Scientist: The target is a cupin domain-containing protein from Actinomycetes, possibly just one domain of it, and the binder is a nanobody, numbered sequentially.
Target sequence: MPRILARTDQRTAPAGEGESGAVWKLQEEQRDLDSNIIALLPEGTIDAHTGPDLDVLIHVLAGSGQLATELDTLELMPGALVWLPRRSRRQFTAGPEGLRYLTVHQRRQALVLDAPPSRTAP
Starting nanobody: QVQLQESGGGLVQPGGSLRLSCAASGRLFSGYAMSWFRQAPGKEREFVATAVWSSDLTFYADSVQGRFTVSRDNAKNTVYLQMNSLKPEDTAVYYCAIARSWEDPEGPDYWGQGTQVTVSS

Predicted complex (target, then binder):
Amino acid sequence: MPRILARTDQRTAPAGEGESGAVWKLQEEQRDLDSNIIALLPEGTIDAHTGPDLDVLIHVLAGSGQLATELDTLELMPGALVWLPRRSRRQFTAGPEGLRYLTVHQRRQALVLDAPPSRTAP
Amino acid sequence: QVQLQESGGGLVQPGGSLRLSCAASGRLFSGYAMSWFRQAPGKEREFVATAVWSSDLTFYADSVQGRFTVSRDNAKNTVYLQMNSLKPEDTAVYYCAIARSWEDPEGPDYWGQGTQVTVSS
């Protein structure tokens, strides 16, 4: 059923004191998309790394920061809509007020794995 | 190749606490997701928590938010899961897993053997 999931212009409770992380996640059980609101603490970082084999759309909601890419460093401010192609490199650095942004990407259907878990029967 | 070894499982009373460890052998890179999953008998494996390597990011399943804390020790290539206020519903085999990109946490590339956690009075 269509519904309002959240309001992004309101404060949300942080995940935990002293931790950066998701402060909201899309939780629909049947979905083609995944989405998070990520909050980085003031001056928090996500070190340089290569992204997944899927495209990511980012929308900056609050705070400030920088996004370093292969080509240049982008300034992040509220309202920025950022394209991160699959397998692109990215490094985030939050500004002095922290950084809050929405991510949207396709939901990857994990392969069904016949993992050989160790189970100890009583 | 990365190999994972879990430890710290056991039997605990409801309301109790346990700390799981997962030691990784092999090189870990920034942006790797070191995750915990669990599987109860007759149920599908489910996500529990993630710590992003060399980053401040953590993620939690709603069912454990506020009760479980994931952390890491970079020098030891180890991730921890502190489980507090345990409930019978937390009974499962807990697996450590690594995905090479945290932005796709549903696709782990490496799995541990699992450690049993039983919450029972």
Where does it sit?

Colleague: On strands and loops that include the target's Glu19 to Ala22 and Thr45 to Pro52, mainly through CDR2 and CDR3. Every structure and binding outcome here is computed, not measured.

Scientist: Does the W102F/E103D variant outperform the starting design?

Colleague: No, it is predicted to underperform badly. In CDR3, Trp102 packs against the target's Ile46 and His49, Glu103 forms a salt bridge with its Arg90, and both hydrogen-bond to His49. The variant has no reliable pose. Phenylalanine lacks the indole NH and aspartate has less reach, so either could be responsible.

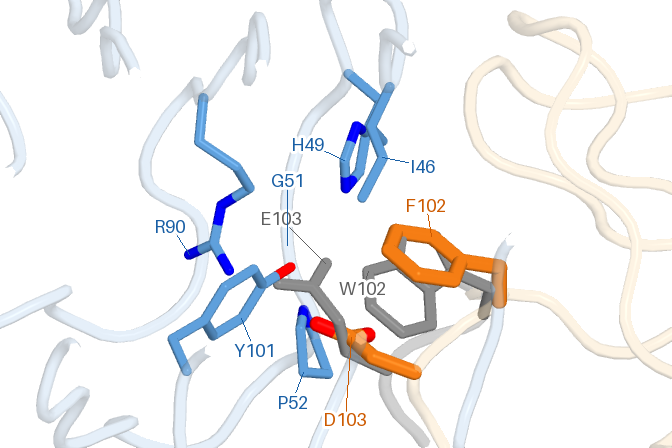
W102F/E103D near target Ile46, His49 and Arg90, with old side chains gray, new ones orange and target residues blue. The close-ups each come from a single predicted structure, whose polar contacts are dashed; the text goes by what most predictions agree on, which may be fewer bonds.

Scientist: Which way does T58K/P105Y shift affinity?

Colleague: Upward, by prediction. In CDR2, Lys58 replaces threonine's hydrogen bond to the target's Glu19 with a salt bridge, keeping the backbone bond to its Ser20. In CDR3, Tyr105 grazes the target's Lys25 and Asn36, where proline had no steady contact. Either may help, and both carry forward.

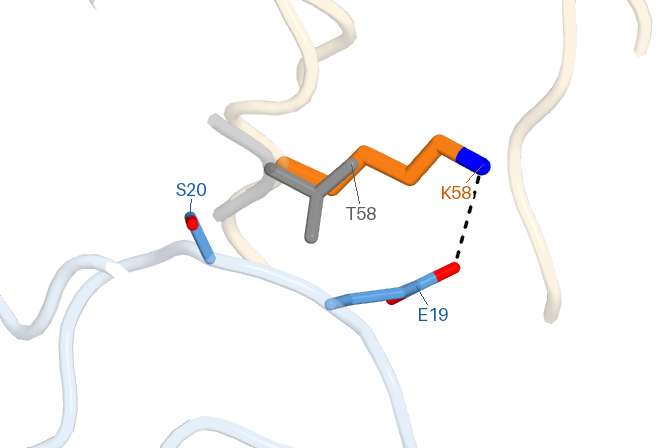
T58K beside target Glu19 and Ser20.

Scientist: Does D104N/Y105E do anything to binding?

Colleague: Yes, it is expected to weaken it greatly, and no dependable pose emerges. Asparagine cannot keep the salt bridge between CDR3's Asp104 and the target's Arg108, while glutamate removes the ring at 105. Their effects can't be separated here.

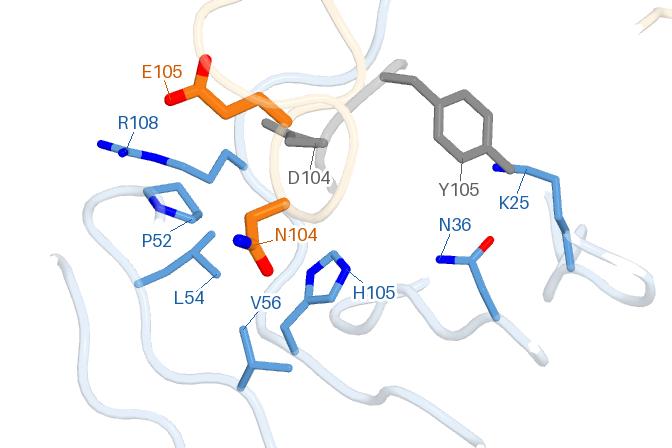
D104N/Y105E near target Lys25, Asn36 and Arg108.

Scientist: If we make F29P, do we lose affinity?

Colleague: No, we gain it in the prediction. Neither residue at this CDR1 position touches the target steadily. Elsewhere, the binder's Asp109 gains a salt bridge to the target's Arg108, while its Ser30 loses a hydrogen bond to the target's Ala48 backbone. Proline may act indirectly through loop shape. It joins the best design so far.

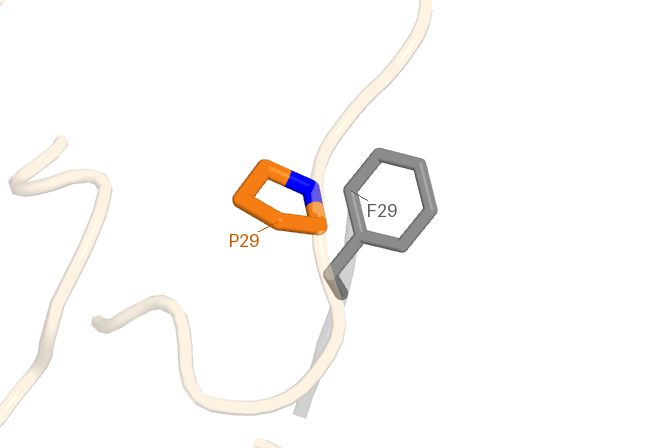
F29P, with the old binder laid onto the new pose and no target residue close enough to draw.

Scientist: Would you keep Y105A or drop it?

Colleague: Drop it; predicted binding suffers. By now Tyr105 rests against the target's Lys25 and Asn36 and hydrogen-bonds to the latter. Alanine makes no steady contact, presumably because it is too short.

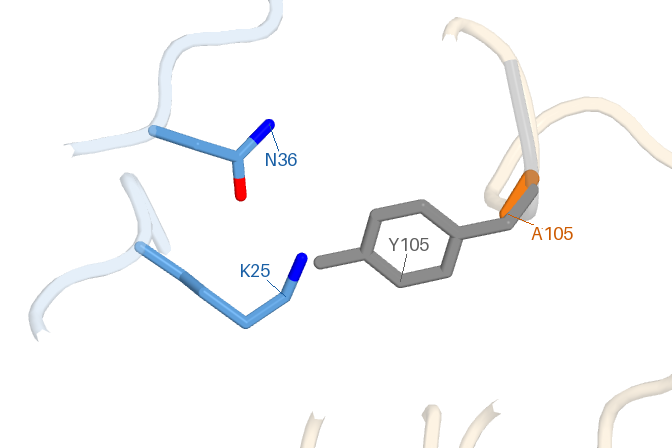
Y105A beside target Lys25 and Asn36.

Scientist: Does W102T/E103L outperform the best design so far?

Colleague: No, it is modelled as far weaker, with no trustworthy pose. Threonine cannot cover the target's Ile38, Ile46 and His49 as tryptophan does, and leucine cannot pair with its Arg90. Both losses may contribute.

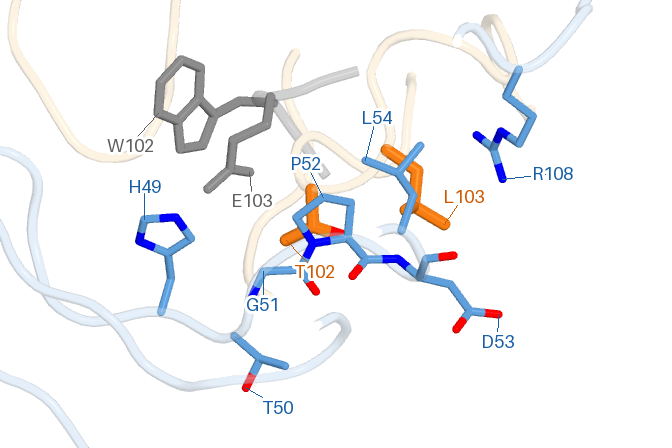
W102T/E103L laid onto the earlier design's pose, near target His49 and Pro52.

Scientist: Which way does D104Q move affinity?

Colleague: Sharply downward, by prediction. Glutamine lies against the target's Pro52 and Arg108, but the salt bridge is gone, as is the binder's Tyr105 hydrogen bond to target Asn36. The charge at 104 seems worth having, even with the target's like-charged Asp34 nearby.

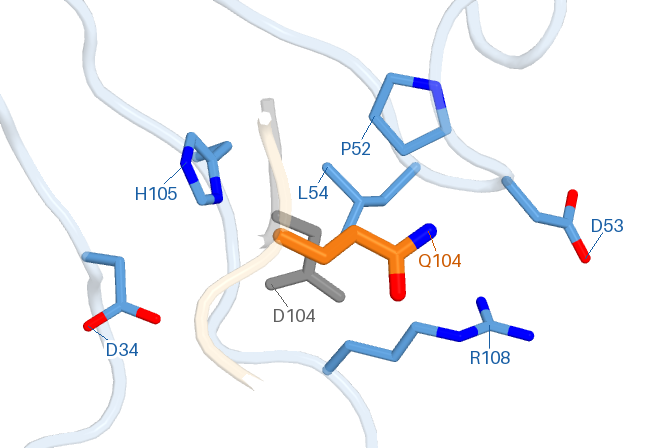
D104Q among target Asp34, Pro52 and Arg108.

Scientist: Does S54P affect binding at all?

Colleague: Yes, it is predicted to weaken it severely. Ser54 in CDR2 sits against the target's Asp47, and with proline there is no convincing pose. Proline restricts the backbone and lacks an amide NH, which may not suit so close an approach.

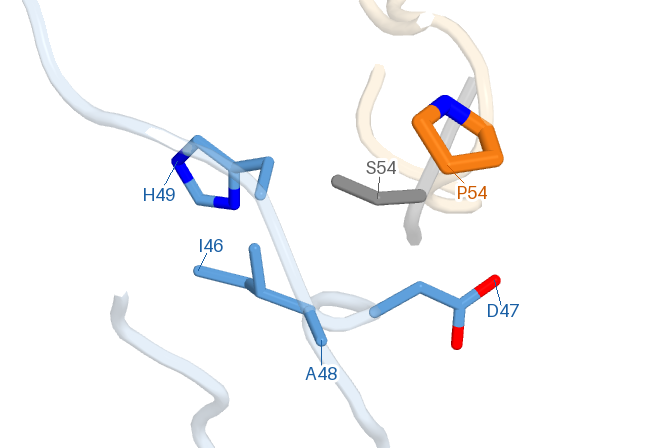
S54P near target Ile46 and Asp47.

Scientist: Do we lose affinity with R100E/Y105P?

Colleague: Yes, computed affinity falls steeply. In CDR3, Glu100 removes a positive charge near the target's Arg108 but makes no steady contact. Proline gives up tyrosine's contacts with the target's Lys25 and Asn36. The pose shifts, and the binder's Asp109 loses its salt bridge. Given Y105A, I suspect the missing tyrosine.

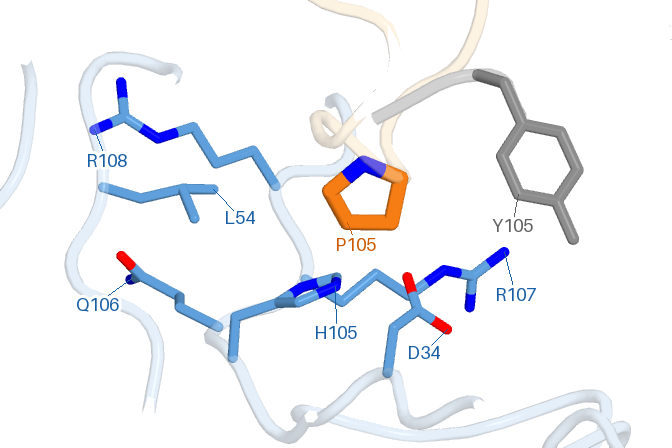
Y105P, with the old binder laid onto the new pose, near target Asp34, His105 and Arg108.

Scientist: Keep or drop W102I/E103L?

Colleague: Drop it; predicted binding suffers heavily, and no pose is credible. Neither side chain can hydrogen-bond to the target's His49 or pair with its Arg90, so hydrophobicity alone seems insufficient for this pair.

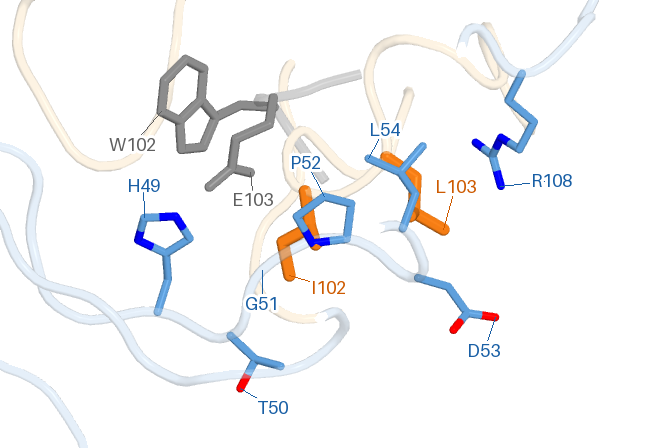
W102I/E103L laid onto the earlier design's pose, near target His49 and Pro52.

Scientist: Does L57M/R100E beat the best design so far?

Colleague: Yes, it is predicted to bind better. In CDR2, flexible Met57 keeps leucine's contacts with the target's Ser20, Leu40 and Ile46 and adds Gly21. Glu100 again has no steady contact, but may relieve repulsion from the target's Arg108. Neither gets sole credit, and both carry forward, although the binder's Trp102 loses touch with target Ile38.

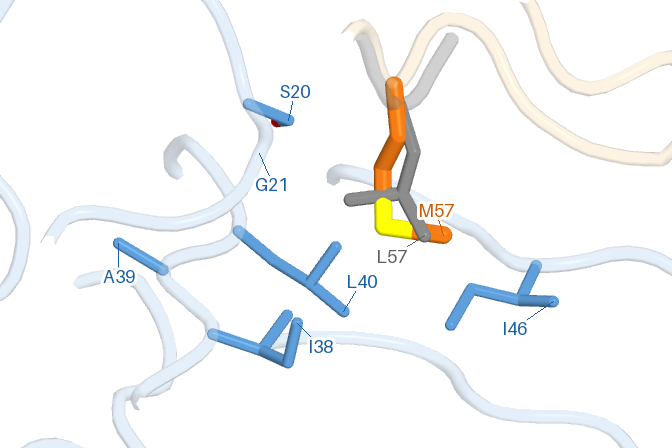
L57M among target Ser20, Gly21, Leu40 and Ile46.

Scientist: In which direction does G31D/S54H shift affinity?

Colleague: Downward, and the expected drop is large. Asp31 in CDR1 presses against the target's His49, which glycine only brushed. His54 loses serine's backbone hydrogen bond with the target's Asp47 and scarcely reaches it. The pose shifts, and the binder's Met57 leaves target Leu40. Either larger side chain could be crowding the interface.

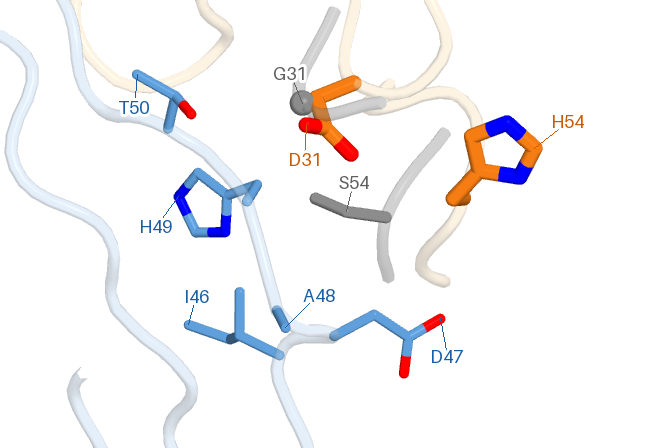
G31D/S54H near target Asp47 and His49.

Scientist: Does S54D/W102I change binding?

Colleague: Yes, it weakens it greatly in the prediction, leaving no reliable pose. Asp54 would put a negative charge beside the target's Asp47, and isoleucine removes the indole that meets its His49. Either could explain it.

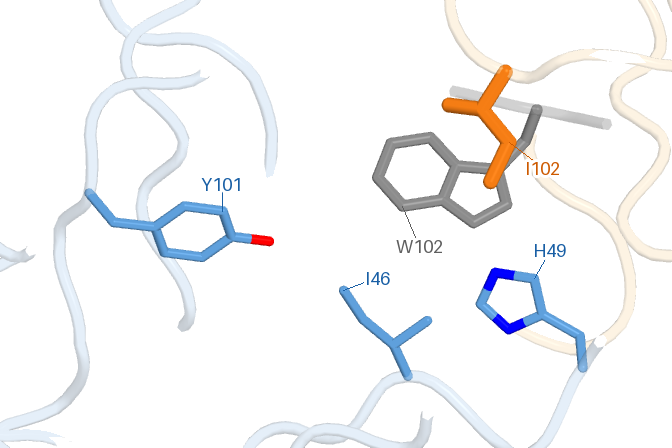
W102I laid onto the earlier design's pose, near target Ile46, His49 and Tyr101.

Scientist: If we make W102P, does affinity fall?

Colleague: Yes, modelled affinity falls a long way. Proline still touches the target's His49 but loses the hydrogen bond to it and the contact with its Ile46. This mutation stands alone, so it is the clearest sign that tryptophan matters, though proline may also distort the loop.

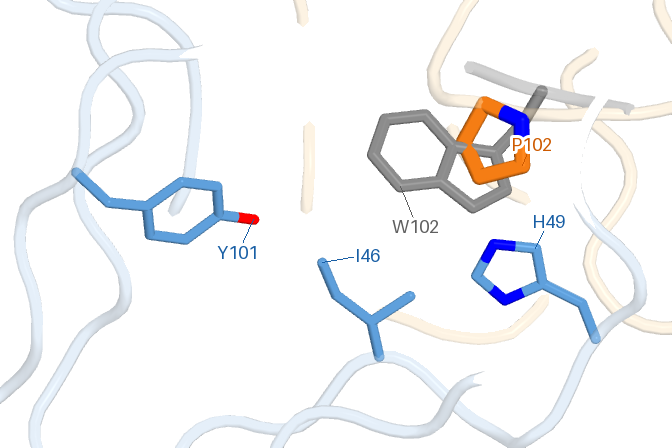
W102P beside target Ile46, His49 and Tyr101.

Scientist: Would you keep W53R?

Colleague: Either way; predicted binding is about the same. Neither residue at this CDR2 position contacts the target steadily, which may explain the tolerance. Trp53 stays.

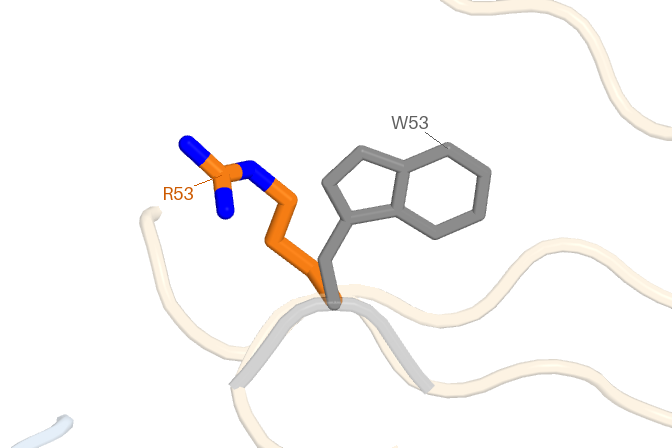
W53R, with no target residue close enough to draw.

Scientist: Which design is best overall?

Colleague: The one carrying F29P/L57M/T58K/R100E/P105Y. It is predicted to bind far better than the start, with a confidently modelled interface.
Final sequence: QVQLQESGGGLVQPGGSLRLSCAASGRLPSGYAMSWFRQAPGKEREFVATAVWSSDMKFYADSVQGRFTVSRDNAKNTVYLQMNSLKPEDTAVYYCAIAESWEDYEGPDYWGQGTQVTVSS

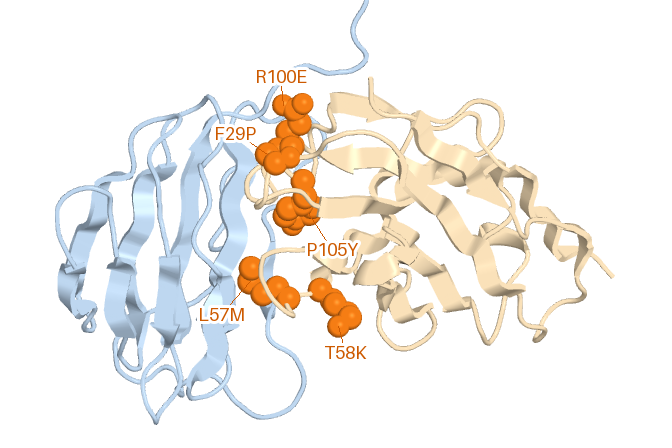
The final complex, with the target pale blue, the binder pale orange and side chains that differ from the start as orange spheres.

Scientist: So what does this target want from a binder?

Colleague: In CDR3, the predictions favor tryptophan at 102 against the target's Ile46 and His49, aspartate at 104 for its Arg108, and tyrosine at 105 for its Asn36. They also favor keeping Glu103 for the target's His49 and Arg90, though it never changes alone.

In CDR2, they favor small Ser54 beside the target's Asp47, hydrophobic Met57 against its Leu40 and Ile46, and positive Lys58 for its Glu19, the last two judged only in paired mutations. The binder's Phe59, never varied, covers target Ala22 and Ile38. Outside the steady contacts, Pro29 is favored and Glu100 is acceptable.

They argue against shrinking Trp102 or Tyr105, neutralizing Asp104, and putting proline or, less certainly, bulk or negative charge at binder position 54.